The target is a zinc ribbon domain-containing protein from Clostridia.

Target sequence: MDNEKIKEQFEKGIKYKGIGFLLILLSPGPMALLKGSVKYILASIIFGIGVYFERQYKCPVCGHVFDPRVKSKELTYCSNCGKKLQ

Starting minibinder sequence: WKILKIILRFEIKAMKKKLEELEEEKEKEKKKKGKKKGERDEEIKMDLAFFRFNLEIARDRAPGMRDDMPPEMRELVEENMDLMEKIVEALA

All structures and binding changes described here are computational predictions, not experimental observations.

With Ala62 to Phe, in its second helix, the binder is predicted to grip the target about the same. Alanine only grazes the target's Phe21, whereas phenylalanine rests against it. The fuller contact brings no evident benefit, so the starting sequence remains the working design.

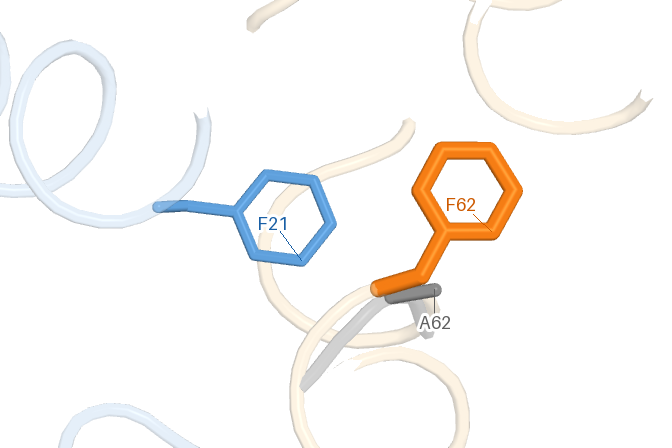
Ala62 to Phe beside target Phe21, with the old side chain in gray, the new one in orange and target residues in blue. Dashes in these pictures mark polar contacts in a single prediction; a bond that most other predictions lack is treated as absent in the text.

The variant combining Pro63 to Glu in helix 2 with Met84 to Val in helix 3 shows essentially no change in predicted affinity. Glutamate, like proline, just brushes target Lys71, and valine preserves methionine's contact with target Pro28. The binder's Trp1 loses touch with target Leu22, at no apparent net cost. Neither edit is kept.

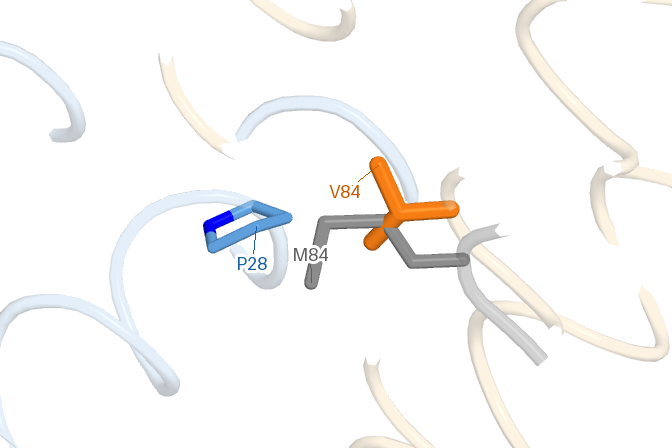
Met84 to Val, with target Pro28.

Due to Met65 to Ser and Met69 to Phe, the modelled interaction is greatly reinforced. At the end of helix 2, Met65 lies against the target's Lys17, Gly18 and Phe21; serine touches only Phe21. In the following loop, Phe69 retains methionine's contact with Phe21 and also reaches target Leu22. Target Lys17 gains a hydrogen bond from the binder's Gly64 backbone and a salt bridge with its Asp68, while binder Trp1 picks up target Ile19. Serine may make room for these polar contacts while the ring covers more hydrophobic surface, but their contributions cannot be separated. This variant becomes the working design.

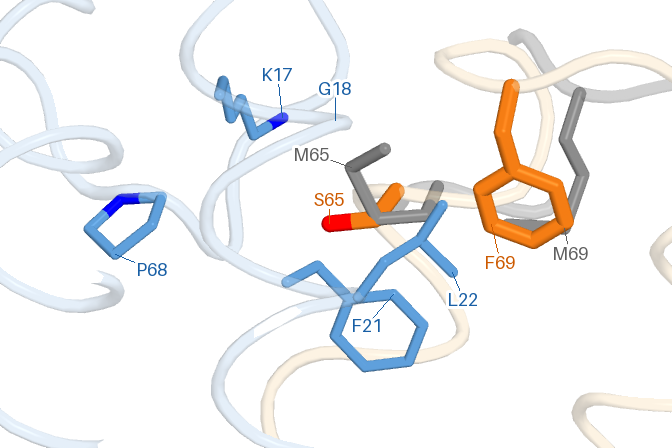
Met65 to Ser and Met69 to Phe, with target Lys17, Gly18, Phe21 and Leu22.

With Leu4 to Met and Lys13 to Glu, both in helix 1, the binder is expected to hold the target less well. Leucine spans target Ile19 and Leu22, but methionine meets only Leu22. Position 13 has no lasting target contact with either charge. A hydrogen bond from binder Asn80 to the backbone of target Leu25 also disappears. Reduced packing is a plausible cause, though this trial cannot apportion the loss. Both edits are dropped.

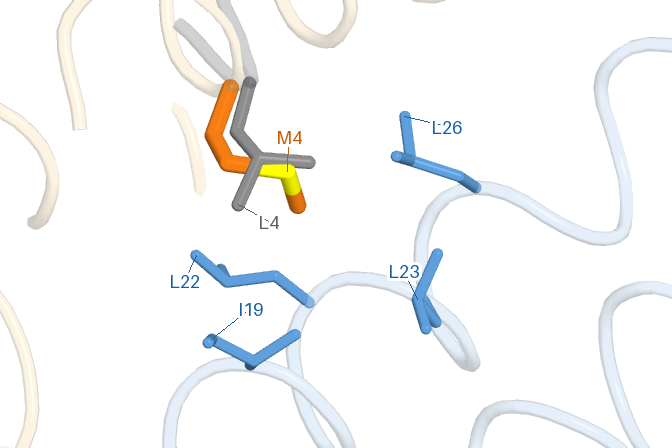
Leu4 to Met, with target Ile19 and Leu22.

Variant Phe50 to Ile, in helix 2, leaves computed affinity about level. Phenylalanine contacts the target's Ser27, Pro28, Met31 and Ala43; isoleucine keeps Met31 and picks up Tyr40. A smaller hydrophobic side chain apparently suffices. The binder's Asn80 hydrogen bond is lost here too, so its absence need not signal a weaker design. Phe50 stays.

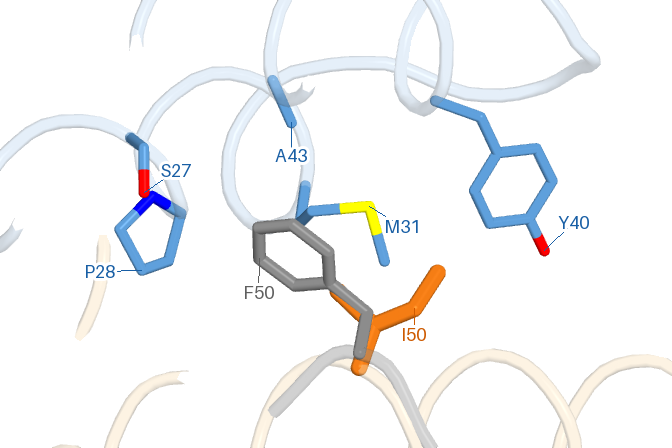
Phe50 to Ile, with target Ser27, Pro28, Met31, Tyr40 and Ala43.

Due to Ala14 to Pro in helix 1 and Arg61 to Leu in helix 2, the predicted interaction is undermined. Proline still touches target Leu33, but tends to distort helices, and the binder's nearby Phe10 loses that same partner. Leucine preserves arginine's packing on target Phe21 and Pro68 but cannot form its salt bridge with target Glu54. Either edit could be responsible, and neither is retained.

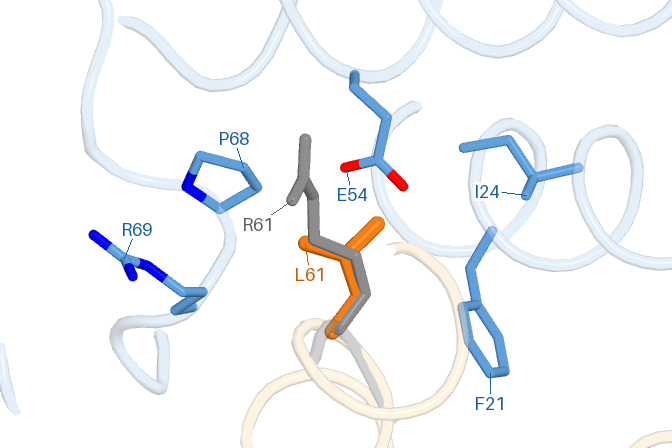
Arg61 to Leu, with target Phe21, Glu54 and Pro68.

With Phe50 to Asn and Phe69 to Ala, the binder's modelled grip is far worse. Asparagine meets target Met31 and Tyr40, as isoleucine did, but brings a polar amide to a largely nonpolar patch. In the loop, alanine gives up the ring's contacts with target Phe21 and Leu22. Both edits remove hydrophobic surface, which probably explains their joint cost. The working design keeps both phenylalanines.

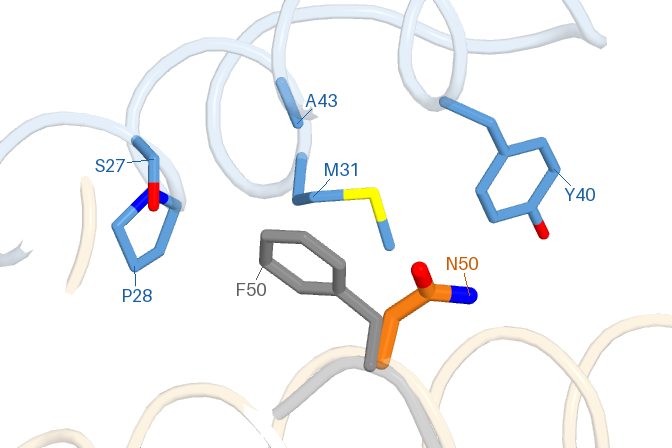
Phe50 to Asn, with target Pro28, Met31 and Tyr40.

The variant pairing Gly64 to Glu with Ser65 to Met, at the end of helix 2, suffers a large loss in predicted affinity. Glutamate trades glycine's backbone hydrogen bond to target Lys17 for a salt bridge, and touches target Arg69 and Lys71. The restored methionine contacts Lys17 as well as target Phe21. Meanwhile, binder Trp1, Ile57 and Ala62 lose their respective contacts with target Ile19, Ile24 and Phe21. Extra bulk may be shifting the binder out of position. The pair is discarded.

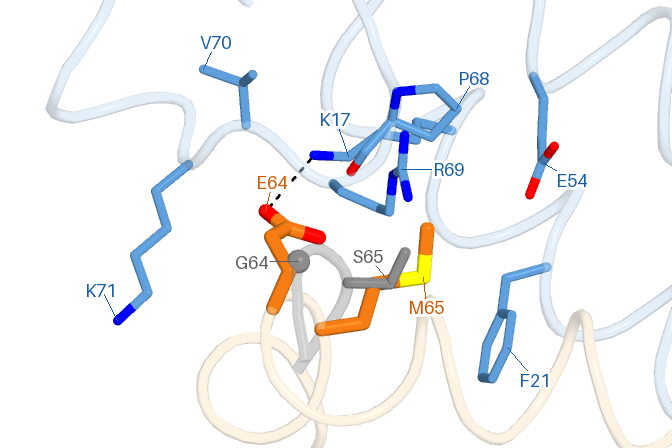
Gly64 to Glu and Ser65 to Met, with target Lys17, Phe21, Arg69 and Lys71.

Due to Ala14 to Lys, the computed interaction weakens. This helix 1 position touches target Leu33 before and after, and only the binder's Asn80 hydrogen bond is lost, so the contacts explain little. A small, helix-friendly residue may suit this hydrophobic neighbor best, which would also fit the proline variant. Alanine stays.

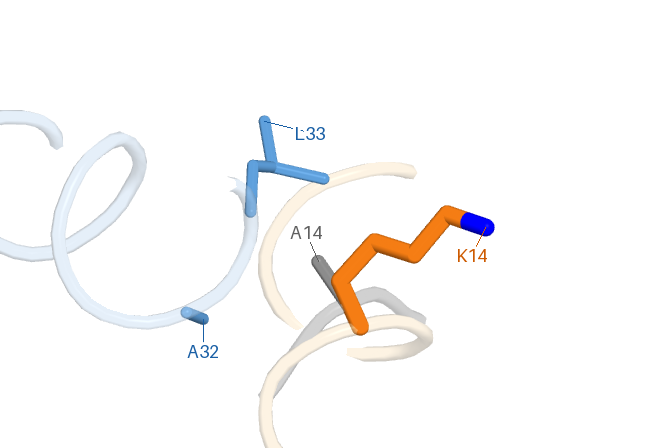
Ala14 to Lys, with target Ala32 and Leu33.

With Leu4 to Met alone, the binder is predicted to grip the target worse. Methionine again keeps target Leu22 and misses Ile19. This edit can therefore account for the earlier loss without Lys13 to Glu. Branched leucine seems to fit across the two target side chains better than a flexible, unbranched chain, and it is retained.

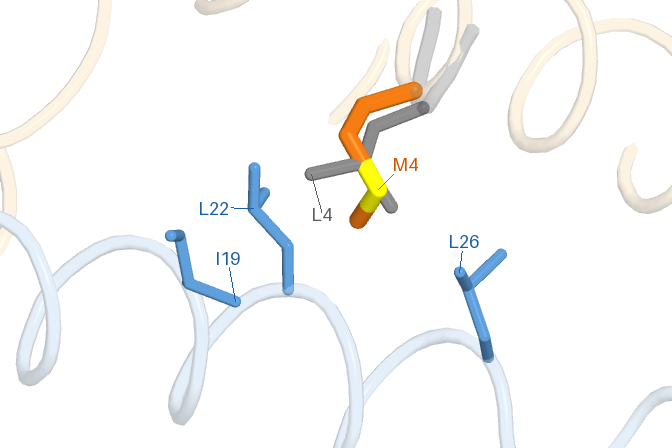
Leu4 to Met, with target Ile19, Leu22 and Leu26.

Variant Arg61 to Lys plus Gly64 to Ser, both in helix 2, registers a loss in modelled affinity. Lysine maintains the salt bridge to target Glu54 and the contact with Phe21, but loses Pro68. Serine preserves the backbone bond to target Lys17, adds a hydrogen bond to the Pro68 backbone and touches Arg69 and Lys71. Binder Ile57, however, parts from target Ile24. The added polar contact does not rescue the pair, which is set aside.

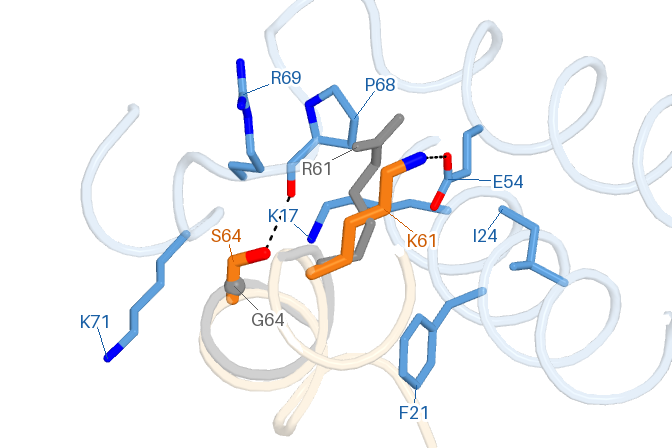
Arg61 to Lys and Gly64 to Ser, with target Lys17, Phe21, Glu54 and Pro68.

After Arg61 to Trp, the predicted interaction is largely undisturbed. The salt bridge goes and binder Ile57 loses target Ile24, but the broad indole lies against the target's Phe21, Ile24, Glu54, Pro68 and Arg69. Wider packing may compensate for the missing charge pair, something the smaller leucine would be less able to offer. Arg61 remains in the working design.

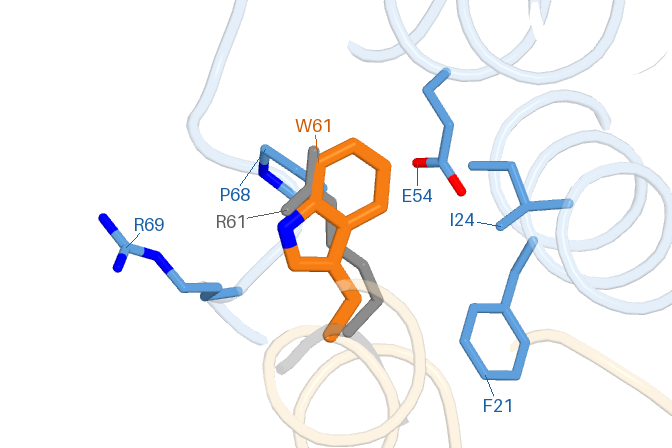
Arg61 to Trp, with target Phe21, Ile24, Glu54, Pro68 and Arg69.

With Ile7 to Glu in helix 1 and Gly64 to Asn in helix 2, the binder is expected to hold the target far less well. Glutamate still touches target Leu26, placing a charge against a hydrophobic side chain. Asparagine bonds to the backbone of target Pro68 and Val70, but the bond to Lys17 is lost. Each Gly64 replacement so far accompanies a loss, suggesting a preference for glycine, although none is tested alone. Both edits are dropped.

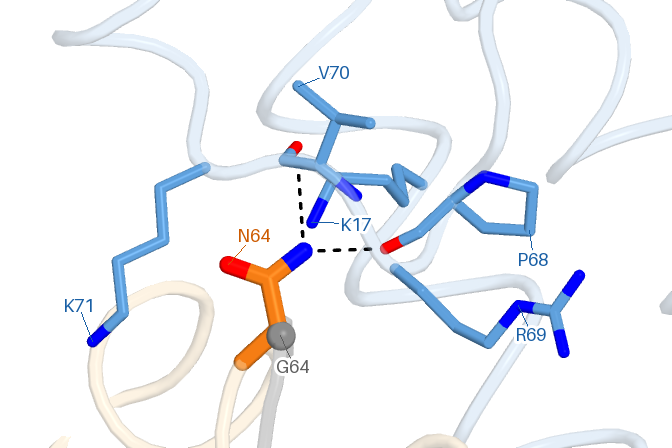
Gly64 to Asn, with target Lys17, Pro68 and Val70.

Variant Met84 to Arg, in helix 3, shows a steep fall in computed affinity. Arginine keeps the contact with target Pro28 and hydrogen-bonds to the backbone of target Leu25, while binder Asn80 loses its own bond there. Binder Phe50 and Phe69 also lose target Ser27 and Leu22, respectively. Since valine was tolerated, the likely problem is a bulky, charged group in a nonpolar site. Met84 stays.

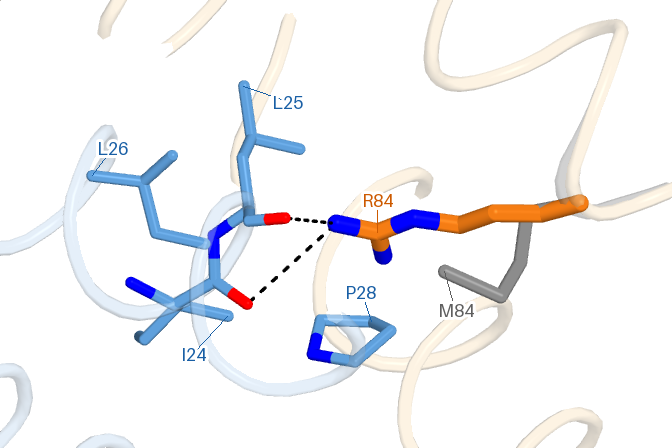
Met84 to Arg, with target Leu25 and Pro28.

Due to Ile7 to Leu and Lys18 to Phe, both in helix 1, the modelled interaction is reinforced. Their partners are unchanged: position 7 rests on target Leu26 and position 18 on target Ala32. However, Lys18 sits close to the target's Lys39, and phenylalanine removes that pairing of like charges. Relief of repulsion may help, as may leucine's fit, but neither edit is isolated. Both enter the working design.

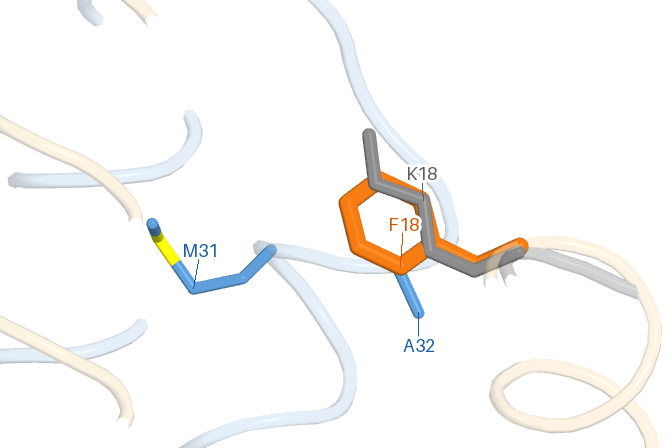
Lys18 to Phe, with target Met31 and Ala32.

With Pro63 to Glu alone, the binder's predicted grip is about the same. Where proline skims target Lys71, glutamate now forms a salt bridge, while binder Ala62 loses target Phe21. A charge pair at the edge of an interface competes with water and may yield little. The edit is not carried forward.

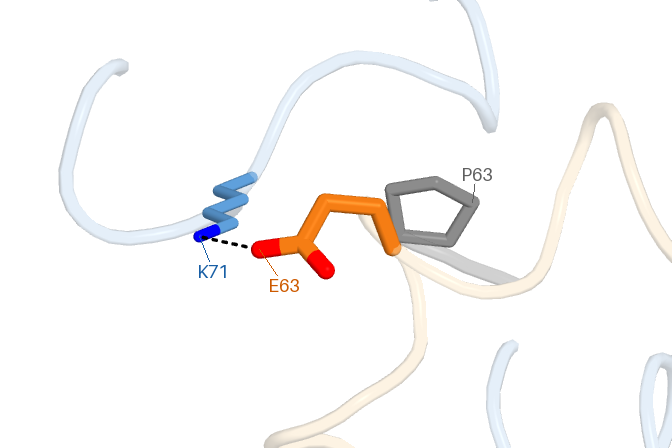
Pro63 to Glu, with target Lys71.

The variant with Leu4 to Ser and Leu8 to Arg, in helix 1, has much lower predicted affinity. Serine loses target Ile19 and scarcely reaches Leu22. Arginine leaves target Leu26 and bonds to the backbone of Leu22 and Leu25. Binder Trp1 and Leu7 lose packing as well. New polar contacts from binder Asp67 and Asp68 apparently cannot offset the disruption of this hydrophobic face, so both leucines stay.

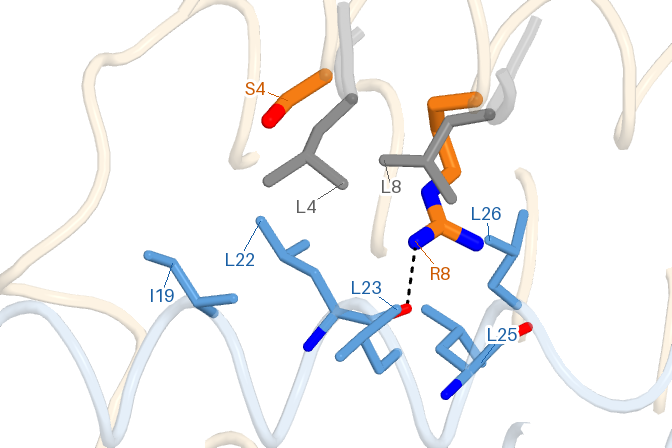
Leu4 to Ser and Leu8 to Arg, with target Ile19, Leu22, Leu25 and Leu26.

Due to Asn54 to Phe, in helix 2, the computed interaction is strengthened. Asparagine hydrogen-bonds to target Ser27 and the Ile24 backbone, and touches Pro28. Phenylalanine gives up those bonds and nestles against target Ser27, Pro28, Ala43 and Phe47. Binder Phe50 cedes Ser27, Pro28 and Ala43 to it and meets target Tyr40 instead. Filling this mostly nonpolar site seems worth more than the hydrogen bonds. The working design adopts Phe54.

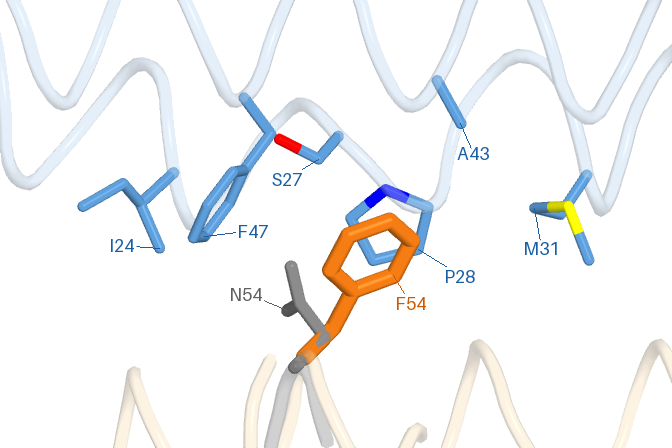
Asn54 to Phe, with target Ser27, Pro28, Ala43 and Phe47.

With Glu11 to Thr, in helix 1, the binder is expected to grip the target about as well as before. Threonine keeps target Leu26 but loses both the packing and the backbone hydrogen bond at target Gly29. A new contact between binder Met15 and target Pro28 may compensate. Glu11 is retained.

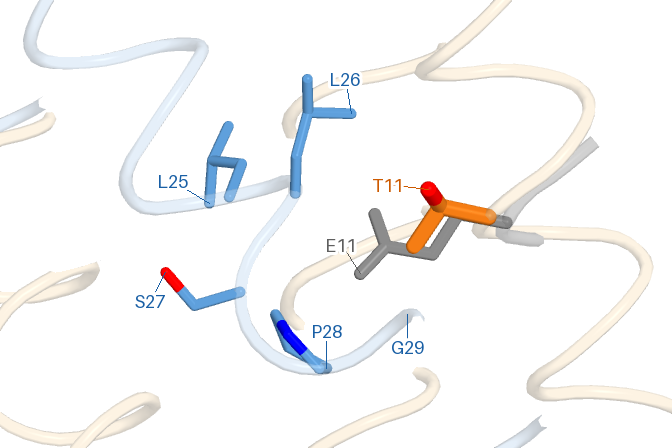
Glu11 to Thr, with target Leu26, Pro28 and Gly29.

The best design carries Ile7 to Leu, Lys18 to Phe, Asn54 to Phe, Met65 to Ser and Met69 to Phe. It is predicted to bind far better than the starting design, with a confidently modelled interface.

Final sequence: WKILKILLRFEIKAMKKFLEELEEEKEKEKKKKGKKKGERDEEIKMDLAFFRFFLEIARDRAPGSRDDFPPEMRELVEENMDLMEKIVEALA

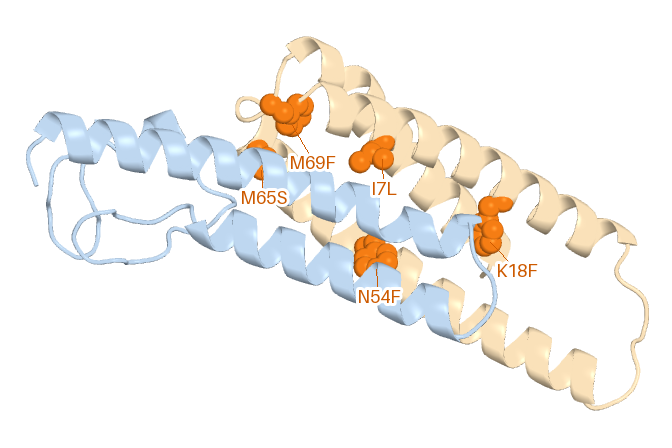
The final complex, with the target in pale blue, the binder in pale orange and the changed side chains as orange spheres.

For this target, the predictions favor close hydrophobic coverage of its helices. The binder's Leu4, Leu7 and Leu8 cover target Ile19, Leu22 and Leu26, and its Phe69 spans target Phe21 and Leu22. Binder position 54 benefits from an aromatic ring among target Pro28, Ala43 and Phe47, the one gain traced to a single edit. Binder positions 50 and 84 suit nonpolar side chains but tolerate smaller ones, and phenylalanine at 18 avoids a like charge near target Lys39.

Small residues are favored at binder positions 14, 64 and 65, the last two possibly leaving target Lys17 accessible to the binder's Gly64 backbone and Asp68. Position 61 accepts either arginine, paired with target Glu54, or a broad tryptophan. The binder's Glu43 and Asp47 pair with target Lys39, and its Asp60 with target Arg69, though these are untested. The predictions argue against putting charged or polar groups on the hydrophobic face, crowding the end of helix 2, or giving up packing to gain another hydrogen bond or salt bridge.